# Shaping a nanobody against a ryanodine receptor Ryr domain-containing protein

A tryptophan on one of the target's helices offers a broad aromatic face, close to two histidines and a cysteine. The target is a ryanodine receptor Ryr domain-containing protein, and the site combines helical surfaces with proline-rich loops.

Target sequence: MTTKAHTENIARVCHEANRAWCAINGDTSQQPWEEAEGWQRDSAIKGVEFTLANPDAPDSAQHDAWMADKLAQGWTYGPVKDAGAKTHPCLVPFEELPPMQQAKNKLFKAVVLALA

Starting nanobody: QVQLVESGGGLVQPGGSLRLSCAASGFGPGFFLNLHLGWFRQAPGQGLEAVAAISSNGRRTYYADSVKGRFTISRDNSKNTLYLQMNSLRAEDTAVYYCAAAGPYFSDPDYSEQYWGQGTLVTVSS

Backbone model:
């Protein structure tokens, strides 16, 4: 029973939580939801949709699916995202992601499901 | 306000060695431990090439085939510093070397924050 407007509201909440987290850690570059770039808002919405469609999946599921797709396209682990070199720093198993990243993934899922 | 600053570049003869450093500042306490870190380089007229990377806990490393066995990446989390030990240098290693970091993402790894240093020039020449 989740509408498009409700899905967007969940994504907005998640975006603003992440923005606050970044600011606490010295990164104030994130724009408020209303001023965020369209691709960023679309990405948050798609993450919400994935989580709503897969409520019983492990906390790692979104990361695992993303990683499988990148590996199939020939991407490898590397210092930062570089589309030309096809490298990405998050191309590691979920349990090898930094503790803060694992916490963010779990928090994202918990917020989405609580608001569903 | 967050910064990555490279140092240690310079002129060196073929077969020589250099150690690059990248000092991180402006992050909140303990944040450096959560950064994926790496080195990129760009030779004149060339695209950006990933050289080496190290995971946040130091247990995974990546090296480009062109530098494997000659370069060693490491990190000192107590000093918020990333290193690149470059041995057996060759003329083709001449480039501006950039320190890079990827921070955490919230919903999609493709949209994590990236931080870049200003670069340090390494010239390998007789």
């Amino acid at each position: 029973m989740t509408t498009k407007a409700h899905t967007e509201n969940i994504a907005r909440v998640c975006h603003e939580a992440n923005r606050a987290w970044c600011a606490i850690n010295g990164d104030t570059s994130q724009q408020p939801w209303e001023e965020a770039e369209g691709w960023q808002r679309d990405s948050a919405i798609k993450g919400v949709e994935f989580t709503l469609a897969n409520p019983d999946a492990p906390d790692s599921a979104q990361h695992d699916a993303w990683m499988a797709d990148k590996l199939a396209q020939g991407w490898t682990y590397g210092p930062v995202k570089d589309a030309g070199a096809k490298t990405h720093p998050c191309l590691v198993p979920f349990e090898e992601l930094p503790p803060m990243q694992q916490a963010k993934n779990k928090l994202f899922k918990a917020v989405v499901l609580a608001l569903a | 306000q967050v910064q990555l600053v490279e140092s240690g570049g310079g002129l060196v003869q073929p077969g020589g060695s250099l150690r690059l450093s990248c000092a991180a500042s402006g992050f909140g306490p303990g944040f450096f431990l959560n950064l994926h870190l790496g080195w990129f380089r760009q030779a004149p007229g060339q695209g950006l090439e990933a050289v080496a990377a190290i995971s946040s806990n130091g247990r995974r490393t990546y090296y480009a085939d062109s530098v494997k066995g000659r370069f060693t990446i490491s990190r000192d989390n107590s000093k918020n510093t990333l290193y690149l030990q470059m041995n057996s240098l060759r003329a083709e290693d001449t480039a501006v070397y950039y320190c890079a970091a990827a921070g955490p993402y919230f919903s999609d790894p493709d949209y994590s924050e990236q931080y870049w240093g200003q670069g340090t020039l390494v010239t390998v020449s007789s």

The structures and outcomes here are all computed predictions, untested by experiment. Residues are numbered sequentially along each chain, without an antibody numbering scheme, and CDR1 to CDR3 are the nanobody's binding loops. Each variant is compared with the parent sequence, the best design up to that point.

## What happens with isoleucine in place of Leu33 and tyrosines in place of His36 and Pro109?

The variant ranks better and becomes the parent sequence. In CDR1, Ile33 reaches target Pro99, where leucine had no consistent contact. Tyr36 trades a hydrogen bond to the backbone of target Pro89 for one to Gln101.

In CDR3, Tyr109 keeps proline's packing against target Trp66 and Cys90 and adds hydrogen bonds to His63 and Asn105, which binder Tyr105 gives up as the pose shifts. A ring tipped with a hydroxyl plausibly suits these partly polar surfaces, though no single mutation can take the credit.

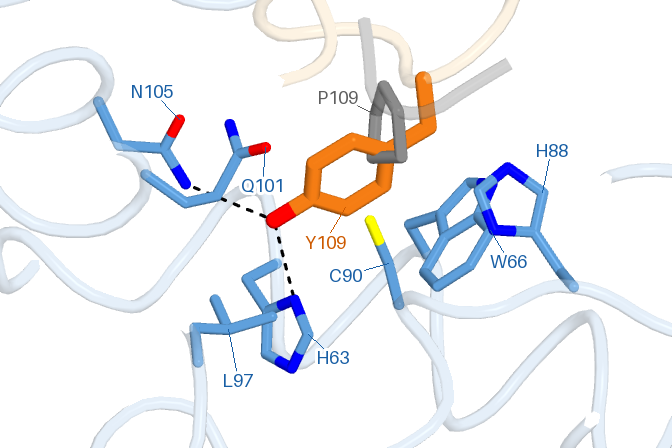
Tyrosine (orange) in place of Pro109 (gray), with target residues including His63, Trp66 and Asn105 in blue. In every panel, a dashed line is a polar contact in that particular model; the description keeps to bonds found in a majority of the models.

## What about leucine in place of Ser107 and arginine in place of Tyr111?

Predicted binding is essentially unchanged, so the parent sequence stays. In CDR3, Leu107 preserves serine's contact with target Phe108 and its backbone hydrogen bond to Gln62, and adds Gly47. Arg111 still lies against target Trp39 but leaves Gln40. These small changes may offset each other.

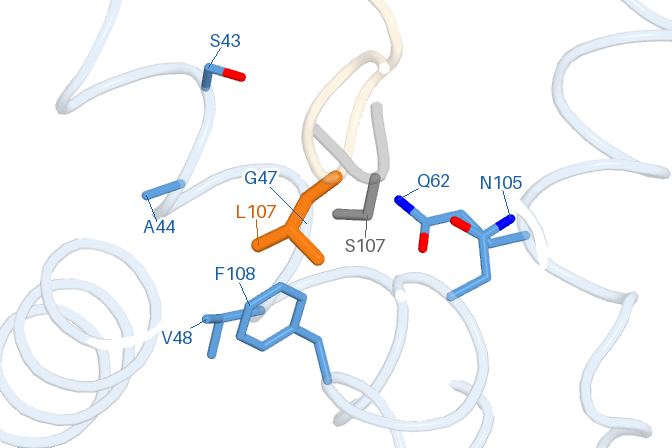
Leucine in place of Ser107, with target Gly47, Gln62 and Phe108.

## How do histidine in place of Phe31 and phenylalanine in place of Asp110 fare?

They rank far worse and are dropped. In the parent sequence, Phe31 of CDR1 rests against target Asn25 and Met100, while Asp110 of CDR3 forms a salt bridge with target Lys81. Losing hydrophobic packing and a charge pair could explain the result, but the variant has no reliable pose to inspect.

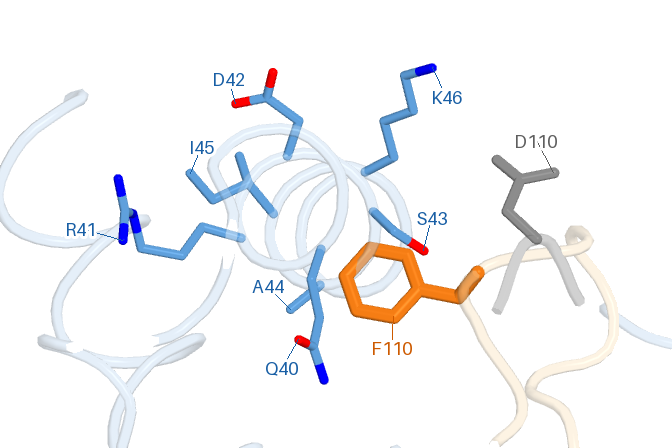
Phenylalanine in place of Asp110, overlaid on the earlier design's pose, with target residues Gln40 through Lys46.

## What follows from alanine in place of Ser56 and threonine in place of Asn57?

This CDR2 pair is predicted to improve binding and is carried forward. Ala56 sits against target Pro98 as serine did, and Thr57 packs against target Glu96, which asparagine only grazed. Binder Ser55 also gains packing with target Tyr77. A somewhat less polar loop may fit this surface more snugly.

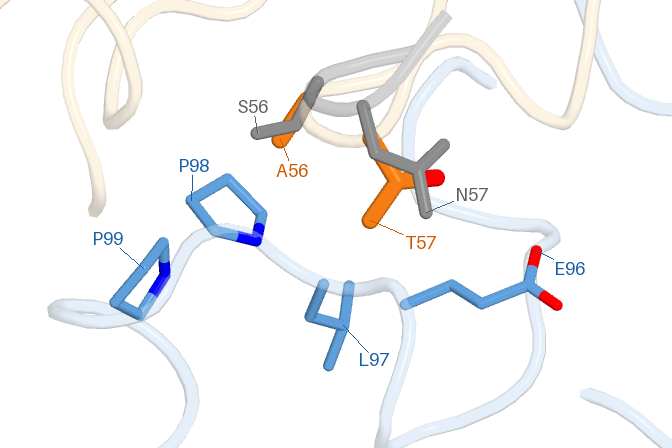
Alanine in place of Ser56 and threonine in place of Asn57, with target Glu96 through Pro99.

## What do tyrosine in place of Ala53 and lysine in place of Arg60 do?

The modelled interaction gets weaker, and neither CDR2 mutation is kept. Tyr53 adds target Gly78 to alanine's contacts with Tyr77 and Pro79. Lys60, although still positive, loses arginine's salt bridge to target Glu96 and its contact with Pro93. Lysine's shorter reach may be responsible, or the new ring may disturb its neighbours, several of which lose packing.

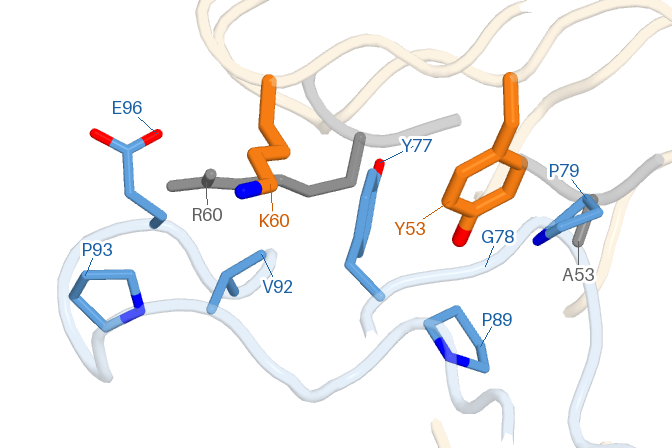
Lysine in place of Arg60 and tyrosine in place of Ala53, with target Tyr77, Pro79 and Glu96.

## How does CDR3 respond to phenylalanine in place of Pro104, proline in place of Tyr109 and arginine in place of Tyr111?

The variant ranks much worse and is set aside, with no dependable placement on the target. In the parent sequence, Pro104 fits against target Met100, Gln101 and Lys104, Tyr109 against target Trp66, and Tyr111 against target Pro89. Since Arg111 is tolerated in an earlier variant, the other two mutations are the likelier causes.

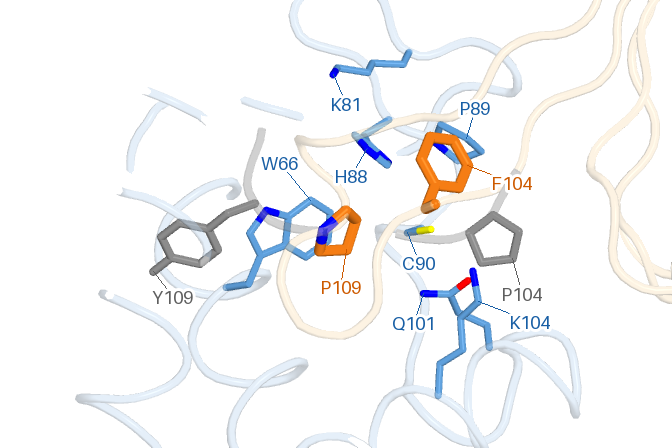
Phenylalanine in place of Pro104 and proline in place of Tyr109, with target Trp66, His88 and Gln101.

## What comes of leucine in place of Phe31 and tryptophan in place of Tyr105?

The pair is predicted to impair binding severely and is discarded. Binder Phe31 normally touches target Asn25, Asp27 and Met100, while Tyr105 in CDR3 meets target Gln30 and bonds to Gln101 through its backbone. Both replacements remain hydrophobic, so shape may matter, but the new pose is too uncertain to say.

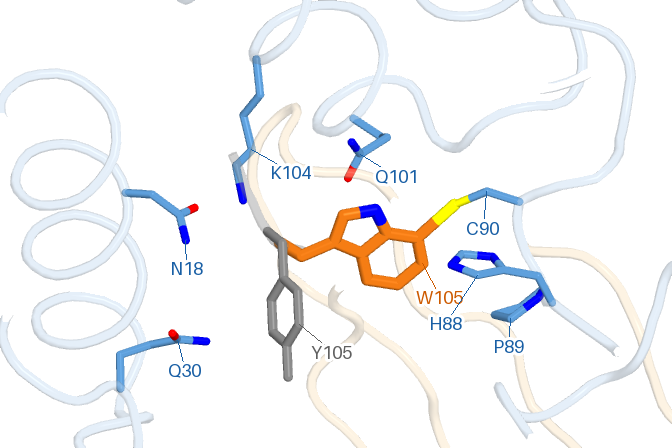
Tryptophan in place of Tyr105, with target Gln30, His88 and Gln101.

## What changes with leucine in place of Ile33, lysine in place of Ser112 and methionine in place of Tyr115?

The variant ranks worse, and the parent sequence stands. Leu33 retains the contact with target Pro99. In CDR3, Lys112 gains a salt bridge to target Asp27, where serine only brushed Trp39. Met115, however, loses tyrosine's packing and its hydrogen bonds to target Asp27 and the Thr28 backbone. The pose shifts, and the new charge pair apparently fails to cover the losses.

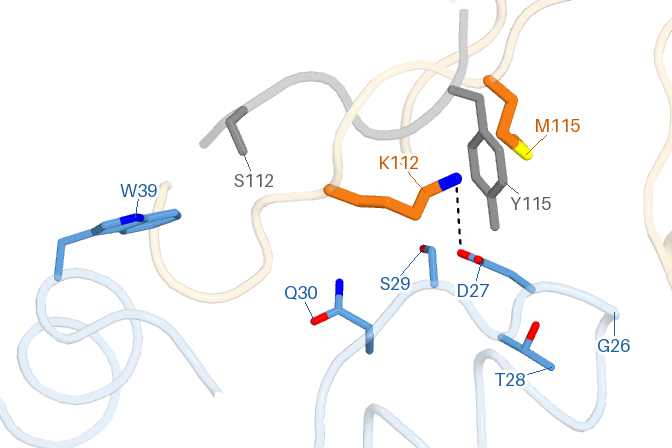
Methionine in place of Tyr115 and lysine in place of Ser112, with target Asp27, Thr28 and Trp39.

## What is the effect of threonine in place of Tyr36 and alanine in place of Tyr109?

They are predicted to destabilize the complex greatly and are not retained. The parent sequence has Tyr36 spanning target Pro89, Cys90 and Pro98 and bonding to Gln101, with Tyr109 against target Trp66. No trustworthy pose emerges for the variant, whose small side chains presumably cannot fill the same space.

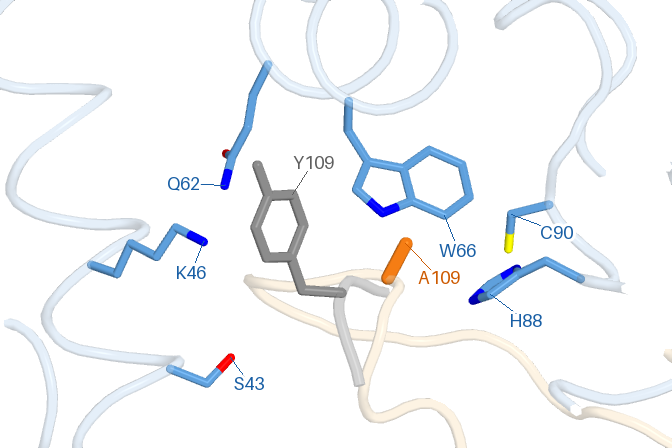
Alanine in place of Tyr109, with target Trp66, His88 and Cys90.

## What about aspartate in place of Phe106, leucine in place of Ser107 and asparagine in place of Asp108?

The modelled interaction gets stronger, and all three CDR3 mutations enter the parent sequence. Asp106 gives up phenylalanine's packing with target Cys14, Asn18, Ala44 and Phe108. Leu107 now meets that phenylalanine instead of bonding to target Ser43, and Asn108 loses a hydrogen bond to target His63.

These contacts do not readily explain the gain. The loop may settle differently, since binder Tyr105 now lies against target His88, Pro89 and Cys90.

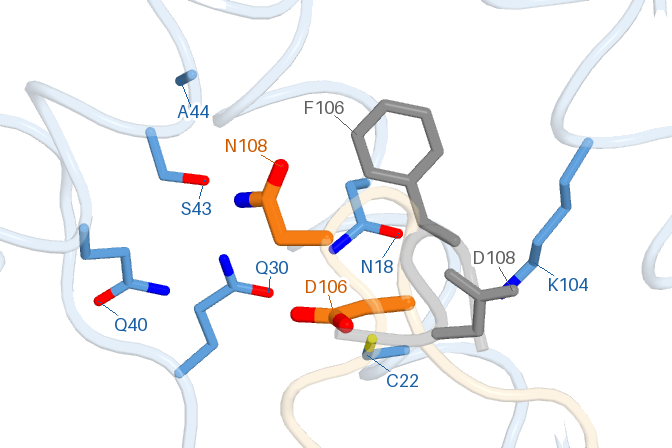
Aspartate in place of Phe106 and asparagine in place of Asp108, with the old binder overlaid on the new pose beside target Asn18, Ser43 and Ala44.

## How do histidine in place of Tyr36, lysine in place of Arg59 and proline in place of Tyr109 compare?

They rank far worse and are left behind. His36 lacks tyrosine's hydrogen bond to target Gln101, and Pro109 lacks those to target His63 and Asn105, although both keep some packing. In CDR2, Lys59 touches target Glu96 without arginine's salt bridge. Binder Asp110 also loses its bridge to target Lys81, so the combined loss of polar contacts is a likely cause.

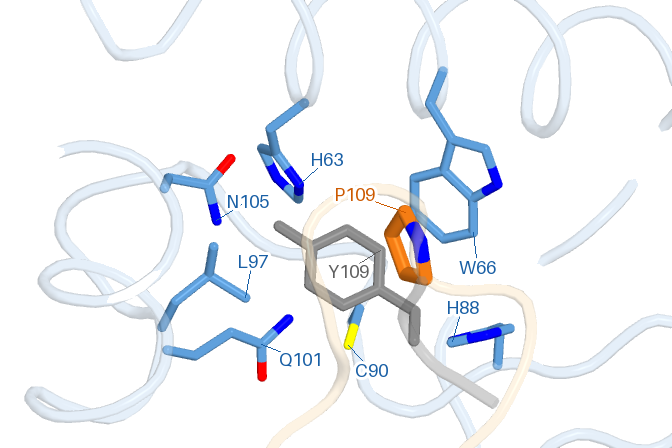
Proline in place of Tyr109, with target His63, Trp66 and Asn105.

## What happens with leucine in place of Pro104 and isoleucine in place of Tyr109?

The modelled interaction gets much weaker, so the parent sequence is unchanged. Leu104 extends proline's contact with target Met100 to Cys22 and Gln101. Ile109 still meets target His63, Trp66 and Cys90, but has no hydroxyl to bond with His63 and Asn105. Hydrophobic contact alone seems a poor substitute, though losing proline's rigidity may also count.

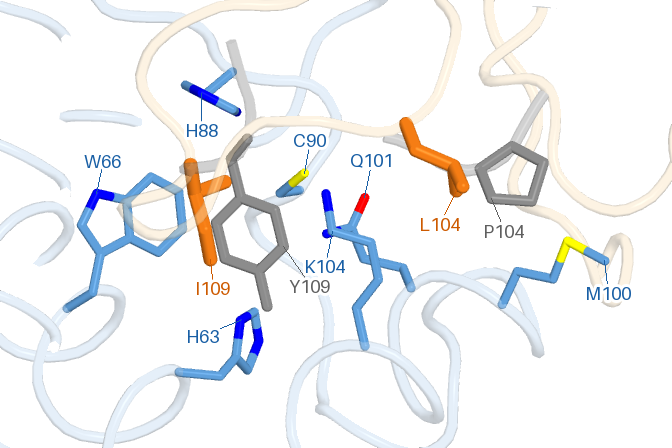
Isoleucine in place of Tyr109 and leucine in place of Pro104, with target His63, Trp66 and Met100.

## What do tryptophan in place of Ala53 and glutamate in place of Tyr111 bring?

They are predicted to impair binding and are dropped. Trp53 gains a hydrogen bond to the backbone of target Pro79 but loses alanine's contact with Tyr77. Glu111 touches target Trp39, whereas tyrosine touched Gln30. The bulky indole may crowd the interface, as binder Phe40 loses target Pro79 and binder Ile54 loses its backbone bond to target Tyr77.

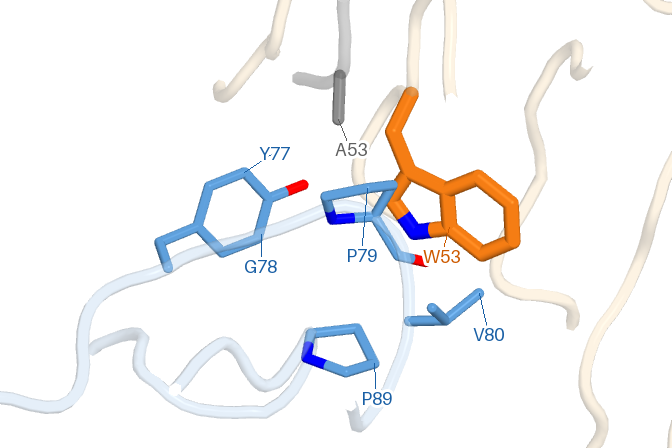
Tryptophan in place of Ala53, with target Tyr77, Gly78 and Pro79.

## What results from isoleucine in place of Tyr36, aspartate in place of Tyr105 and threonine in place of Tyr111?

The variant ranks far worse and is not kept. It removes the rings that lie against target Pro89 and Pro98 (Tyr36), target Lys81 and His88 through Cys90 (Tyr105), and target Gln30 (Tyr111). That is probably too much lost packing, but without a credible pose the effects cannot be traced.

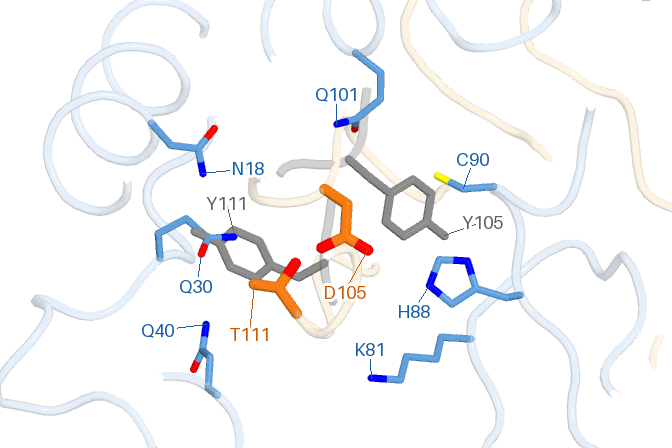
Aspartate in place of Tyr105 and threonine in place of Tyr111, with target Gln30, Lys81 and His88.

## How do proline in place of Gly28 and glycine in place of Leu107 fare?

They are predicted to stabilize the complex and join the parent sequence. Position 28 in CDR1 makes no lasting target contact before or after. Gly107 exchanges leucine's packing with target Phe108 for a backbone hydrogen bond to Gln62, while binder Pro104 gains contact with target Gln101 and a backbone bond to Lys104. Glycine may let CDR3 seat itself, or proline may steady CDR1.

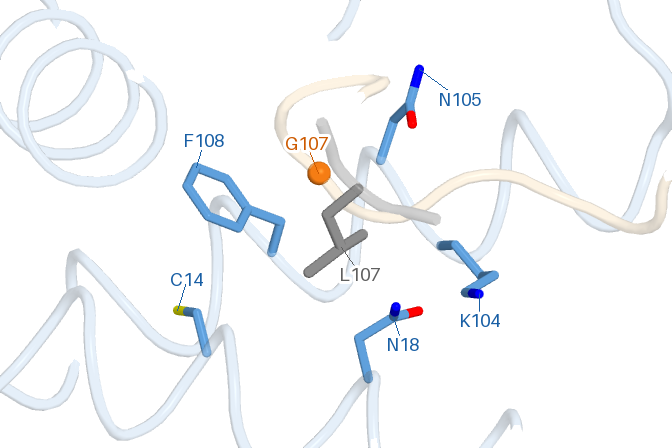
Glycine in place of Leu107, with target Lys104, Asn105 and Phe108.

## What follows from histidine in place of Tyr36, phenylalanine in place of Pro104 and leucine in place of Gly107?

The set is predicted to impair binding sharply and is discarded. Phe104 reaches target Trp21, Cys22 and Asn25, and Leu107 regains target Phe108. Yet His36 loses target Cys90 and Gln101, and Phe104 loses proline's backbone bond to target Lys104. The added packing apparently cannot replace those interactions.

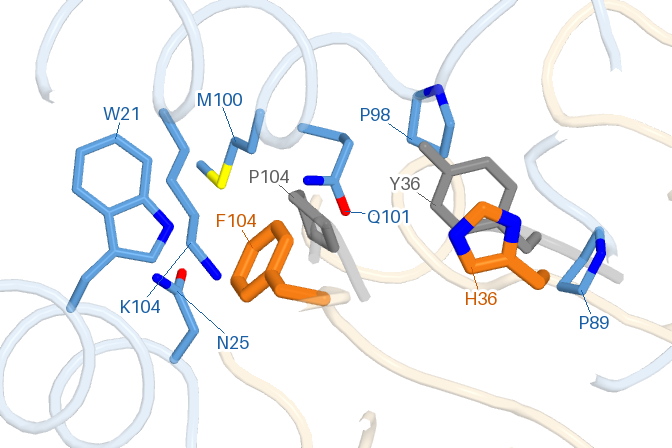
Phenylalanine in place of Pro104 and histidine in place of Tyr36, with target Trp21, Pro89, Gln101 and Lys104.

## What about asparagine in place of Thr57, glutamine in place of Tyr111 and tyrosine in place of Ser112?

The variant ranks much worse and is not adopted. Position 57 only skims target Glu96 either way. Gln111 bonds to target His15, abandoning tyrosine's hydrogen bonds to Asp27 and Ser29. Tyr112 packs against target Val80, whereas serine grazed Cys22 and Asp27. Binder Asp110 also loses its backbone bond to target Lys81, suggesting an unfavorable rearrangement of CDR3.

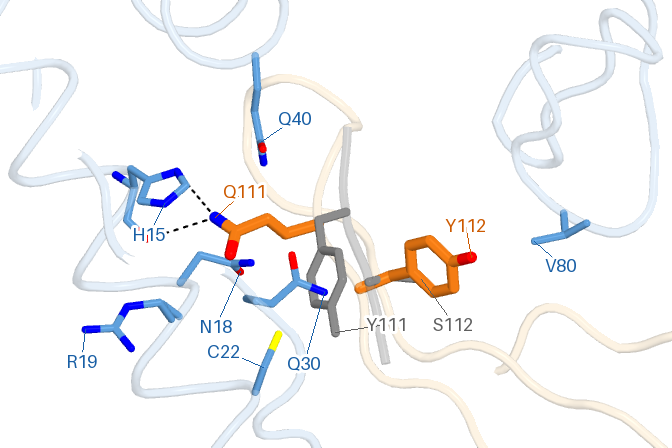
Glutamine in place of Tyr111 and tyrosine in place of Ser112, with target His15, Gln30 and Val80.

## Which design ranks best overall?

The best design carries Pro28, Ile33, Tyr36, Ala56, Thr57, Asp106, Gly107, Asn108 and Tyr109. It ranks far better than the starting nanobody, and its interface is predicted with confidence.

Final sequence: QVQLVESGGGLVQPGGSLRLSCAASGFPPGFFINLYLGWFRQAPGQGLEAVAAISATGRRTYYADSVKGRFTISRDNSKNTLYLQMNSLRAEDTAVYYCAAAGPYDGNYDYSEQYWGQGTLVTVSS

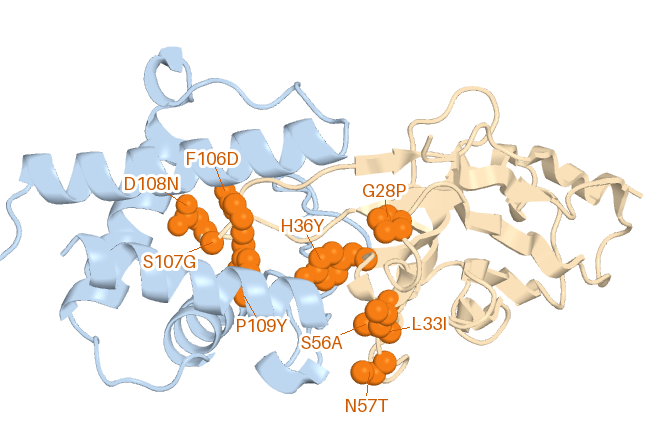
The final complex, with the target pale blue, the binder pale orange and side chains that differ from the start as orange spheres.

## What does this target want from a binder?

The predictions favor tyrosines at binder positions 36 and 109, each combining packing with hydrogen bonding. The first lies against target Pro89 and Pro98 and bonds to Gln101. The second lies against target Trp66 and bonds to His63 and Asn105. Binder Phe31 and Pro104 are favored beside target Met100, as is binder Tyr105 along target His88 through Cys90. Every variant replacing one of these five ranks far worse, although always with other mutations present.

Around this core, the predictions favor a small residue at binder position 53, Asp110 paired with target Lys81, and tyrosines at 111 and 115 to hydrogen-bond with the target stretch from Asn25 to Ser29. Binder positions 106 to 108 accept more change. The modelled results argue against bulky rings at 53 or 104, and against trading the core's hydrogen bonds for extra hydrophobic contact.